# Designing a minibinder against DNA polymerase III subunit chi

The target is DNA polymerase III subunit chi from Chitinibacteraceae.

Target sequence: MSQPMASFYFNVANREQALCQLVDKAVKRRLAIGVITESETASRVIDRLLWEIPPTGFVPHCLAEGGCAALTPALIDHRMEKLGNRDVLFNWTPRMVPISQNLARVIEIIAHDDEPGRQAARQRVAQYKQAGYEVEYTDMAKLAQGGA

Starting binder sequence: MSEEERRREAERARLLARFKRELRALKEAGKSPEEYFALTRRFLKEAYRRNLRSKSLRKGMKEALEYVLA

Modelled complex:
């Protein structure tokens, strides 16, 4: 049984834009995606962001208890059990995502100009390693420059 | 509201009405959700091309899409 991966995207200029870009990329790769949030209110914010960013684009998504959930590749909820089995989970909470048997990857997005958030992320890295995750890092500034 | 803005709002309303009709046709034909998503992307690109983007148009399109997916 392979270890799950916690992927940390750092040097991110705009956390919300990065979320929308990465969720869209995962949708285009035909993955089942979840976004775990802190609350119903936070989930509604993410629902709005995924619909609005970018202005010329569209990321198929649904609140997990919404009527469109069964047919939509990206689900949003603050409760892990409502997200079900997901290939990829985006962590929009301040806590590590617990290991689950069918979760292959957790994605963390860390803004470059948020020192408290970067410190909290370092603590989550340690927690992920202790929980049995492998941790990898992606420099978003380098990724944007490379185009690949 | 200027005459040009009135004309644009009329064009947005027609675009949204056509989007709703085409979505309904896909649902009645039993097409997959991927076809609803592709249609949505095509209409968003058309709105951009014709300089018709607005928050109200996007909201109307979202509501229409969510309705057929429900």
């Amino acid at each position: 049984m392979s270890q799950p991966m916690a992927s940390f995207y750092f040097n991110v200029a705009n956390r919300e834009q990065a979320l929308c870009q990465l969720v869209d990329k995962a949708v285009k790769r035909r993955l089942a995606i979840g976004v775990i949030t802190e609350s119903e209110t936070a989930s509604r914010v993410i629902d709005r962001l995924l619909w609005e960013i970018p202005p010329t684009g569209f990321v198929p998504h649904c609140l997990a208890e919404g009527g469109c959930a069964a047919l939509t590749p990206a689900l949003i909820d603050h409760r892990m059990e409502k997200l079900g089995n997901r290939d990829v989970l985006f962590n929009w909470t301040p806590r590590m995502v617990p290991i689950s048997q069918n979760l292959a990857r957790v994605i963390e997005i860390i803004a470059h100009d948020d020192e408290p958030g970067r410190q909290a992320a370092r603590q989550r890295v340690a927690q992920y390693k202790q929980a049995g995750y492998e941790v990898e890092y992606t420099d978003m500034a380098k990724l944007a420059q490379g185009g690949a | 509201m200027s005459e040009e803005e009135r004309r644009r709002e009329a064009e947005r309303a027609r675009l949204l009405a056509r989007f709703k009709r085409e979505l309904r046709a896909l649902k009645e034909a039993g097409k997959s959700p991927e076809e609803y998503f592709a249609l949505t992307r095509r209409f968003l690109k058309e709105a951009y091309r014709r300089n018709l983007r607005s928050k109200s148009l996007r909201k109307g399109m979202k509501e229409a899409l969510e309705y057929v997916l429900a």

Every structure and binding effect described here is a computational prediction, not a measurement.

1. In the predictions, the L65P variant seems to bind the target less strongly than the running best, here the starting design. L65, in the binder's third helix, rests against target F58. The variant cannot be placed reliably on the target. Proline lacks the backbone NH that a helix needs for hydrogen bonding, so it may distort the helix as well as remove a hydrophobic contact.

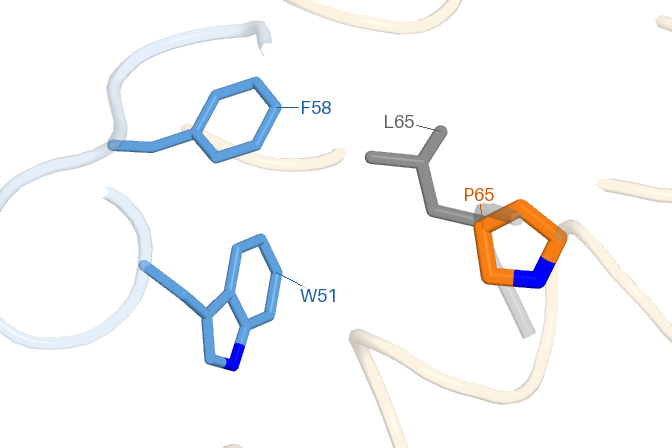
L65P laid onto the earlier design's pose near target W51 and F58, with the old side chain gray, the new one orange and target residues blue. Each close-up shows one of several predicted models, with close polar atoms joined by dashes; the description keeps to bonds found in a majority of the models.

2. F37Q with A70D, compared with the running best, is predicted to reduce affinity. Binder F37, in the second helix, lies against target P60 and P73, while the terminal A70 touches target G67. Both mutations put polar groups at nonpolar contacts, but the variant's binding mode is uncertain and either could be responsible.

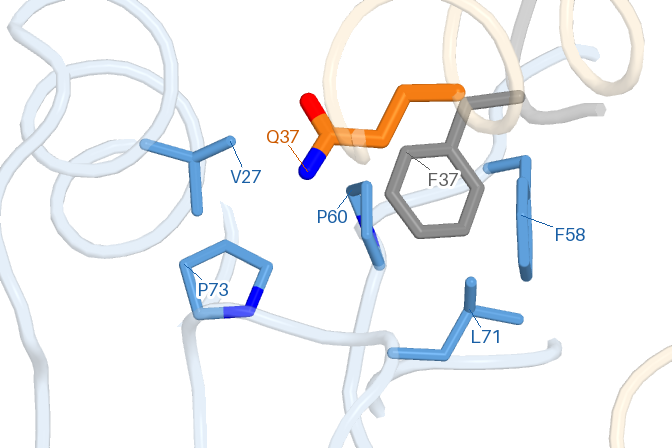
F37Q with target V27, F58, P60, L71 and P73.

3. With K59V in place, the binder appears to roughly match the running best in predicted affinity. K59, in the third helix, only grazes target W51, and valine makes no lasting contact. The position seems to contribute little, and the mutation is not kept.

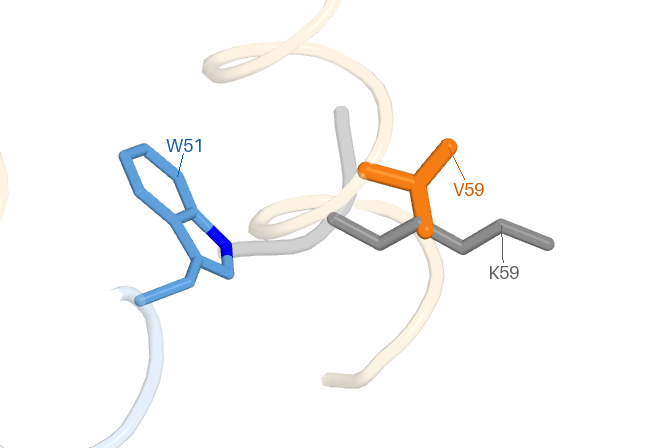
K59V with target W51.

4. F37K is likely a setback for predicted binding. It replaces the second-helix ring that meets target P60 and P73 with a flexible, charged chain, and no dependable complex emerges. Aromatic faces fit well against proline rings, whereas lysine would probably pay a penalty for shedding water there.

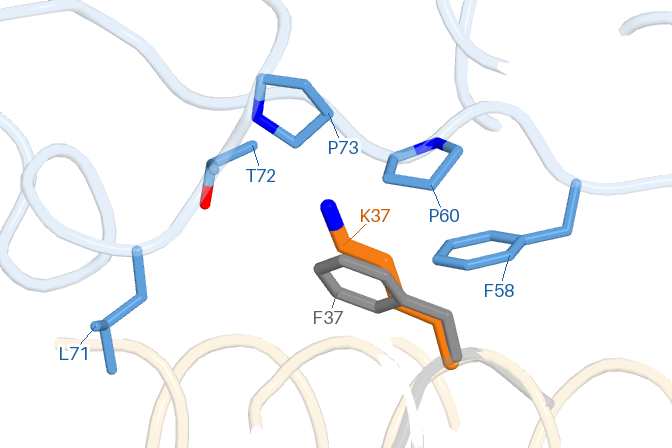
F37K laid onto the earlier design's pose, with target F58, P60, L71, T72 and P73.

5. It seems from the modelling that the F37M variant binds less strongly than the running best. Methionine keeps the position hydrophobic, yet the variant has no clear placement on the target. This suggests that the patch at target P60 and P73 needs something of phenylalanine's flat, rigid shape as well as its nonpolar character.

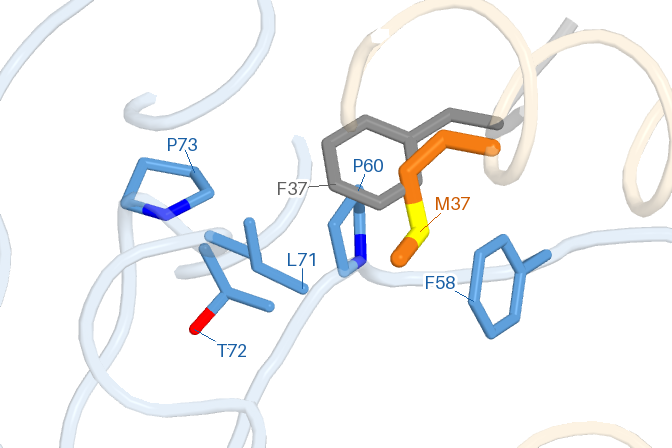
F37M with target F58, P60, L71, T72 and P73.

6. F37V with L65M is predicted to lower affinity relative to the running best. Valine has less reach toward target P60 and P73 than phenylalanine, and methionine is more flexible than the leucine that meets target F58. Either change could loosen the fit, though the new contacts cannot be established. The starting design remains the running best.

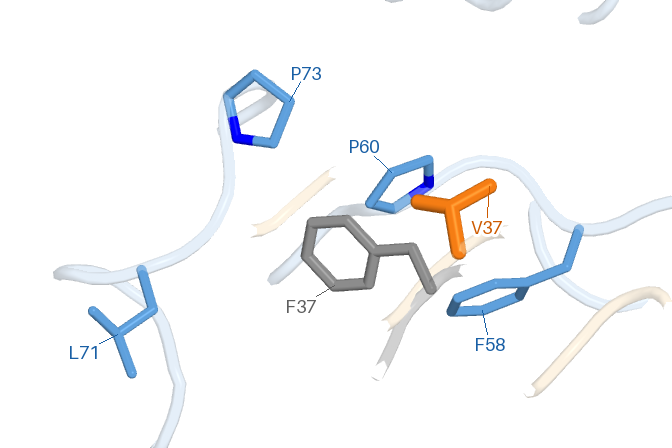
F37V with target F58, P60, L71 and P73.

7. With R41K and A70Q in place, the binder is predicted to outbind the running best, and both are carried forward. In the second helix, R41 only skims target F58 and P60, whereas K41 settles against G57 and F58. Q70 touches target G67 more lightly than alanine does. Binder T40 and L44 now reach target W51, and binder Y48 reaches P55, while binder R58 loses its hydrogen bonds to the backbone of target W51, P55 and G57. Broader packing may outweigh those losses, but neither mutation can be credited alone.

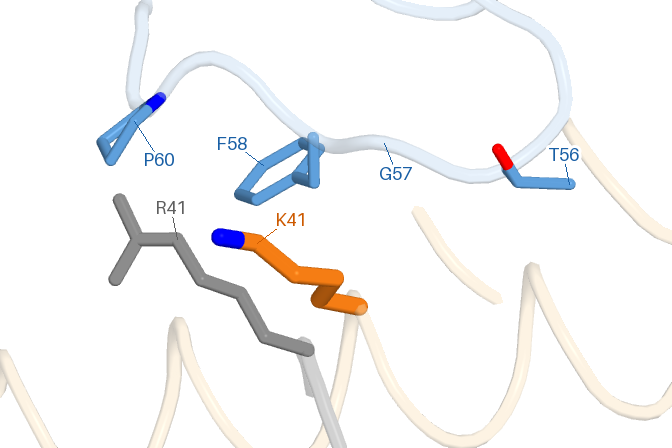
R41K with target T56, G57, F58 and P60.

8. F37Y with L69V is likely a step back in computed affinity. Y37 keeps the contacts with target F58 and P60, trades P73 for T72, and hydrogen bonds to the backbone of L71 and T72. V69, in the third helix, meets target C68 and L71 as leucine does. Binder E34 gains a salt bridge to target R30, but binder L65 leaves target F58. The added polar contacts may not repay the cost of displacing water and disturbing the packing.

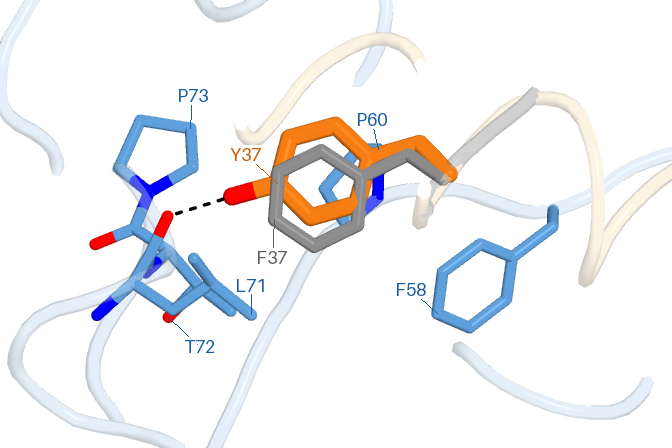
F37Y with target F58, P60, L71, T72 and P73.

9. The variant with F37M and E66D seems, by prediction, to bind far less strongly than the running best. It gives up the ring that covers target F58, P60 and P73, and its position on the target is unresolved. Binder E66, in the third helix, has no persistent contact to lose, though aspartate favors helices less. F37M is unfavorable alone in variant 5, but its share of this larger drop is unknown.

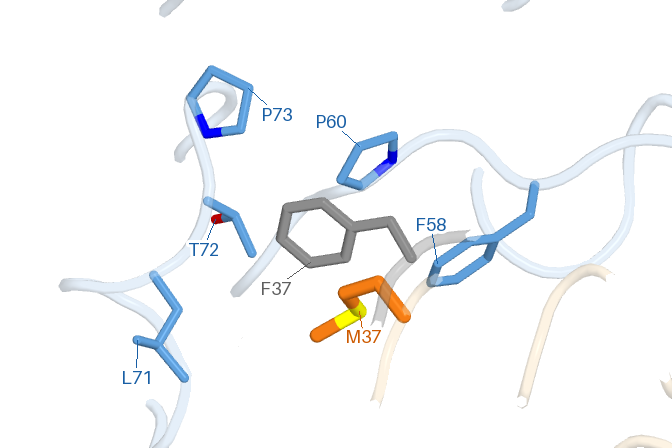
F37M with target F58, P60, L71, T72 and P73.

10. T40V with R58L, compared with the running best, is predicted to enhance affinity, and both are kept. V40, in the second helix, touches target W51 and F58 as threonine does, with a methyl replacing the hydroxyl. In the third helix, binder R58 lies against target W51 and forms a salt bridge with E52, whereas L58 merely brushes both. Binder F37 shifts from target P73 to T72, and binder K41 and L65 lose target F58. A less polar neighbor may suit the target's aromatic rings, but the contacts alone do not explain the gain.

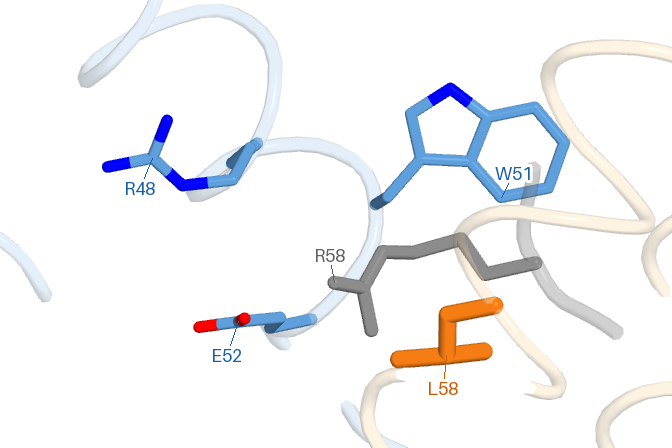
R58L with target R48, W51 and E52.

11. With L58V and E66D in place, the binder appears to underperform the running best in modelled binding. V58 sits more firmly on target W51 than leucine but no longer brushes E52. D66 keeps a faint contact with target C68 and adds one with G67, and binder K41 regains target F58. These changes offer no clear reason for the loss. Both new residues favor helices less than those they replace, which may weaken the third helix.

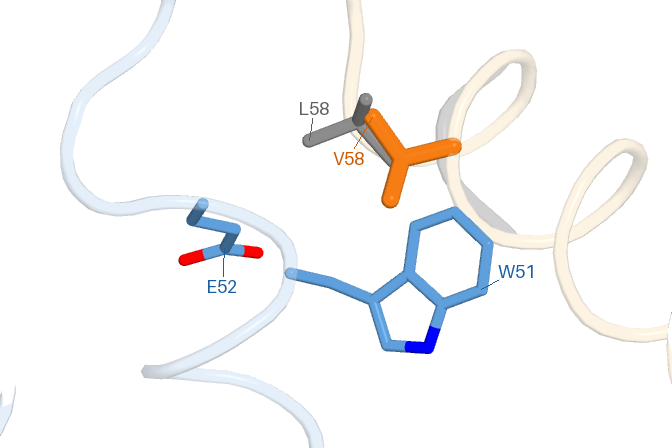
L58V with target W51 and E52.

12. K41R is likely a large improvement in predicted affinity, and this variant becomes the running best. K41 touches only target G57, while the restored arginine lies along target F58 and hydrogen bonds to its backbone. Binder L65 also regains F58, and binder E66 closes on target C68. This single mutation shows that arginine is preferred in the current background, plausibly because its longer side chain can reach a backbone carbonyl while still packing against the target.

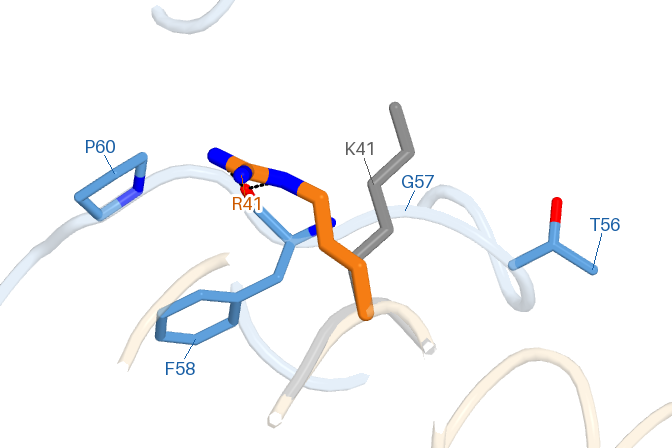
K41R with target T56, G57, F58 and P60.

13. It seems that the variant with R41K and Q70N binds far less strongly in the predictions than the running best. Lysine contacts target G57 and F58 without the backbone hydrogen bond, and N70 loses glutamine's light touch on target G67. Binder L65 and E66 also part from target F58 and C68, respectively. Undoing the mutation of variant 12 could account for the drop, so little can be concluded about Q70N.

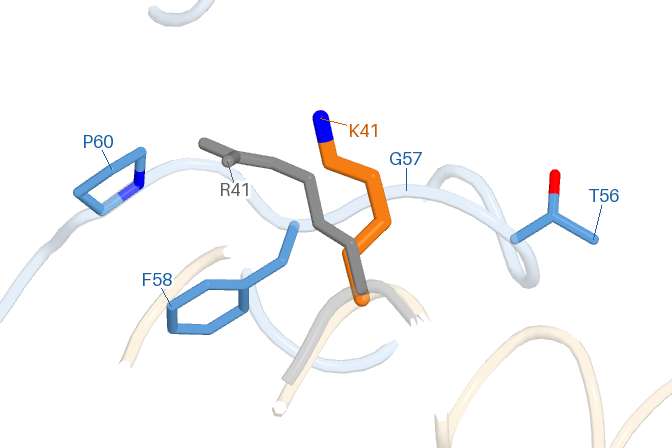
R41K with target T56, G57, F58 and P60.

14. Y48E with Q70T is expected to reduce affinity compared with the running best. Binder Y48, in the second helix, spans target P55 and T56, while glutamate retains only T56. T70 sits closer against target G67 than glutamine does. Losing the tyrosine ring's contact with proline is a plausible cause, although the two mutations are not separated.

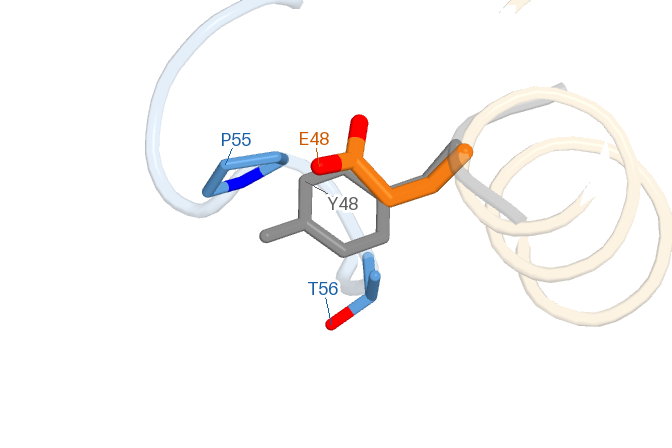
Y48E with target P55 and T56.

15. With Y48I and K62N in place, the binder appears to fall far short of the running best in computed affinity. Isoleucine removes the ring over target P55 and T56. Binder K62, in the third helix, forms a salt bridge with target D47 and rests on W51, two roles that a short, neutral asparagine is unlikely to fill. The modelled complex is too uncertain to show which loss matters more.

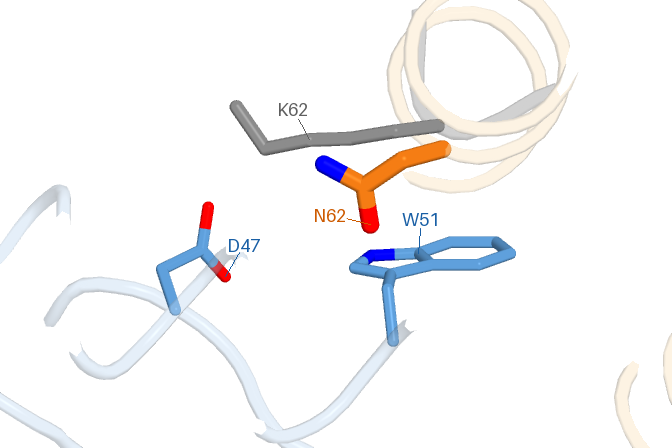
K62N laid onto the earlier design's pose, with target D47 and W51.

16. K45L with L58N is likely a major setback for predicted binding. In the running best, second-helix K45 contacts target T56 and binder L58 contacts target E52, but the variant has no well-defined binding mode. Leucine may fit less well beside the polar T56, and asparagine offers less nonpolar surface and less support for a helix. Either mutation, or both, could be the cause.

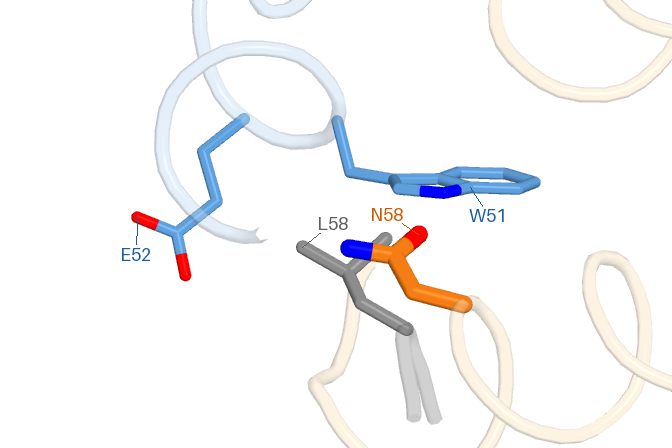
L58N with target W51 and E52.

17. L69D with Q70L, compared with the running best, is predicted to reduce affinity sharply. Binder L69 nestles against target C68 and L71, whereas aspartate meets G67 and L71, and L70 loses glutamine's faint contact with G67. Binder F37 gains target L71, while binder L58 loses target E52. A negative charge against a hydrophobic patch is a likely cost, though Q70L may contribute.

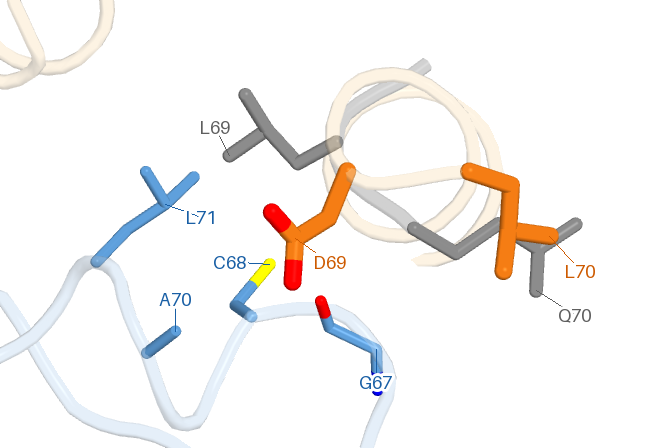
L69D and Q70L with target G67, C68, A70 and L71.

The best design overall is variant 12, which is predicted to bind far more strongly than the starting design. It carries T40V, R58L and A70Q, with position 41 back at its original arginine.

Final binder sequence: MSEEERRREAERARLLARFKRELRALKEAGKSPEEYFALVRRFLKEAYRRNLRSKSLLKGMKEALEYVLQ

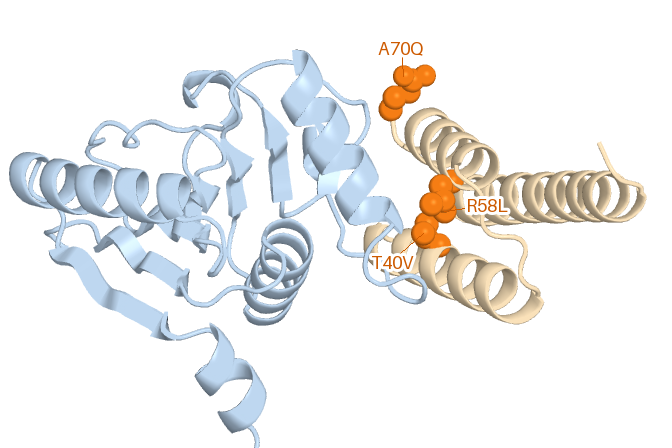
The final complex, with the target pale blue, the binder pale orange and the side chains that differ from the start as orange spheres.

The predictions favor a binder whose second and third helices cover target W51, F58 and the nearby loops with well-fitted hydrophobic side chains. Binder position 37 favors phenylalanine, which meets target F58, P60 and T72; every variant replacing it fares worse, including those with methionine or tyrosine. Binder V40 and L65 each contact both W51 and F58, and binder M61 adds to the cover of W51. Further out, the predictions favor tyrosine at binder 48 against target P55 and T56, leucine at 58 beside target E52, and leucine at 69 against target C68 and L71. Those three preferences, like those for valine at 40 and glutamine at 70, rest on paired mutations.

The favored polar contacts come from long, basic side chains that also pack. The clearest is arginine at binder 41, bonded to the backbone of target F58. Binder K62 pairs with target D47 while lying on W51, and binder R53, never varied, bonds to the backbone of target P55. The predictions argue against proline at binder 65, charge at 37 and lysine in place of arginine at 41 in the final design. With less certainty, they also disfavor acidic residues at 48 or 69, asparagine at 58 or 62, and extra hydrogen bonds gained at the expense of hydrophobic packing.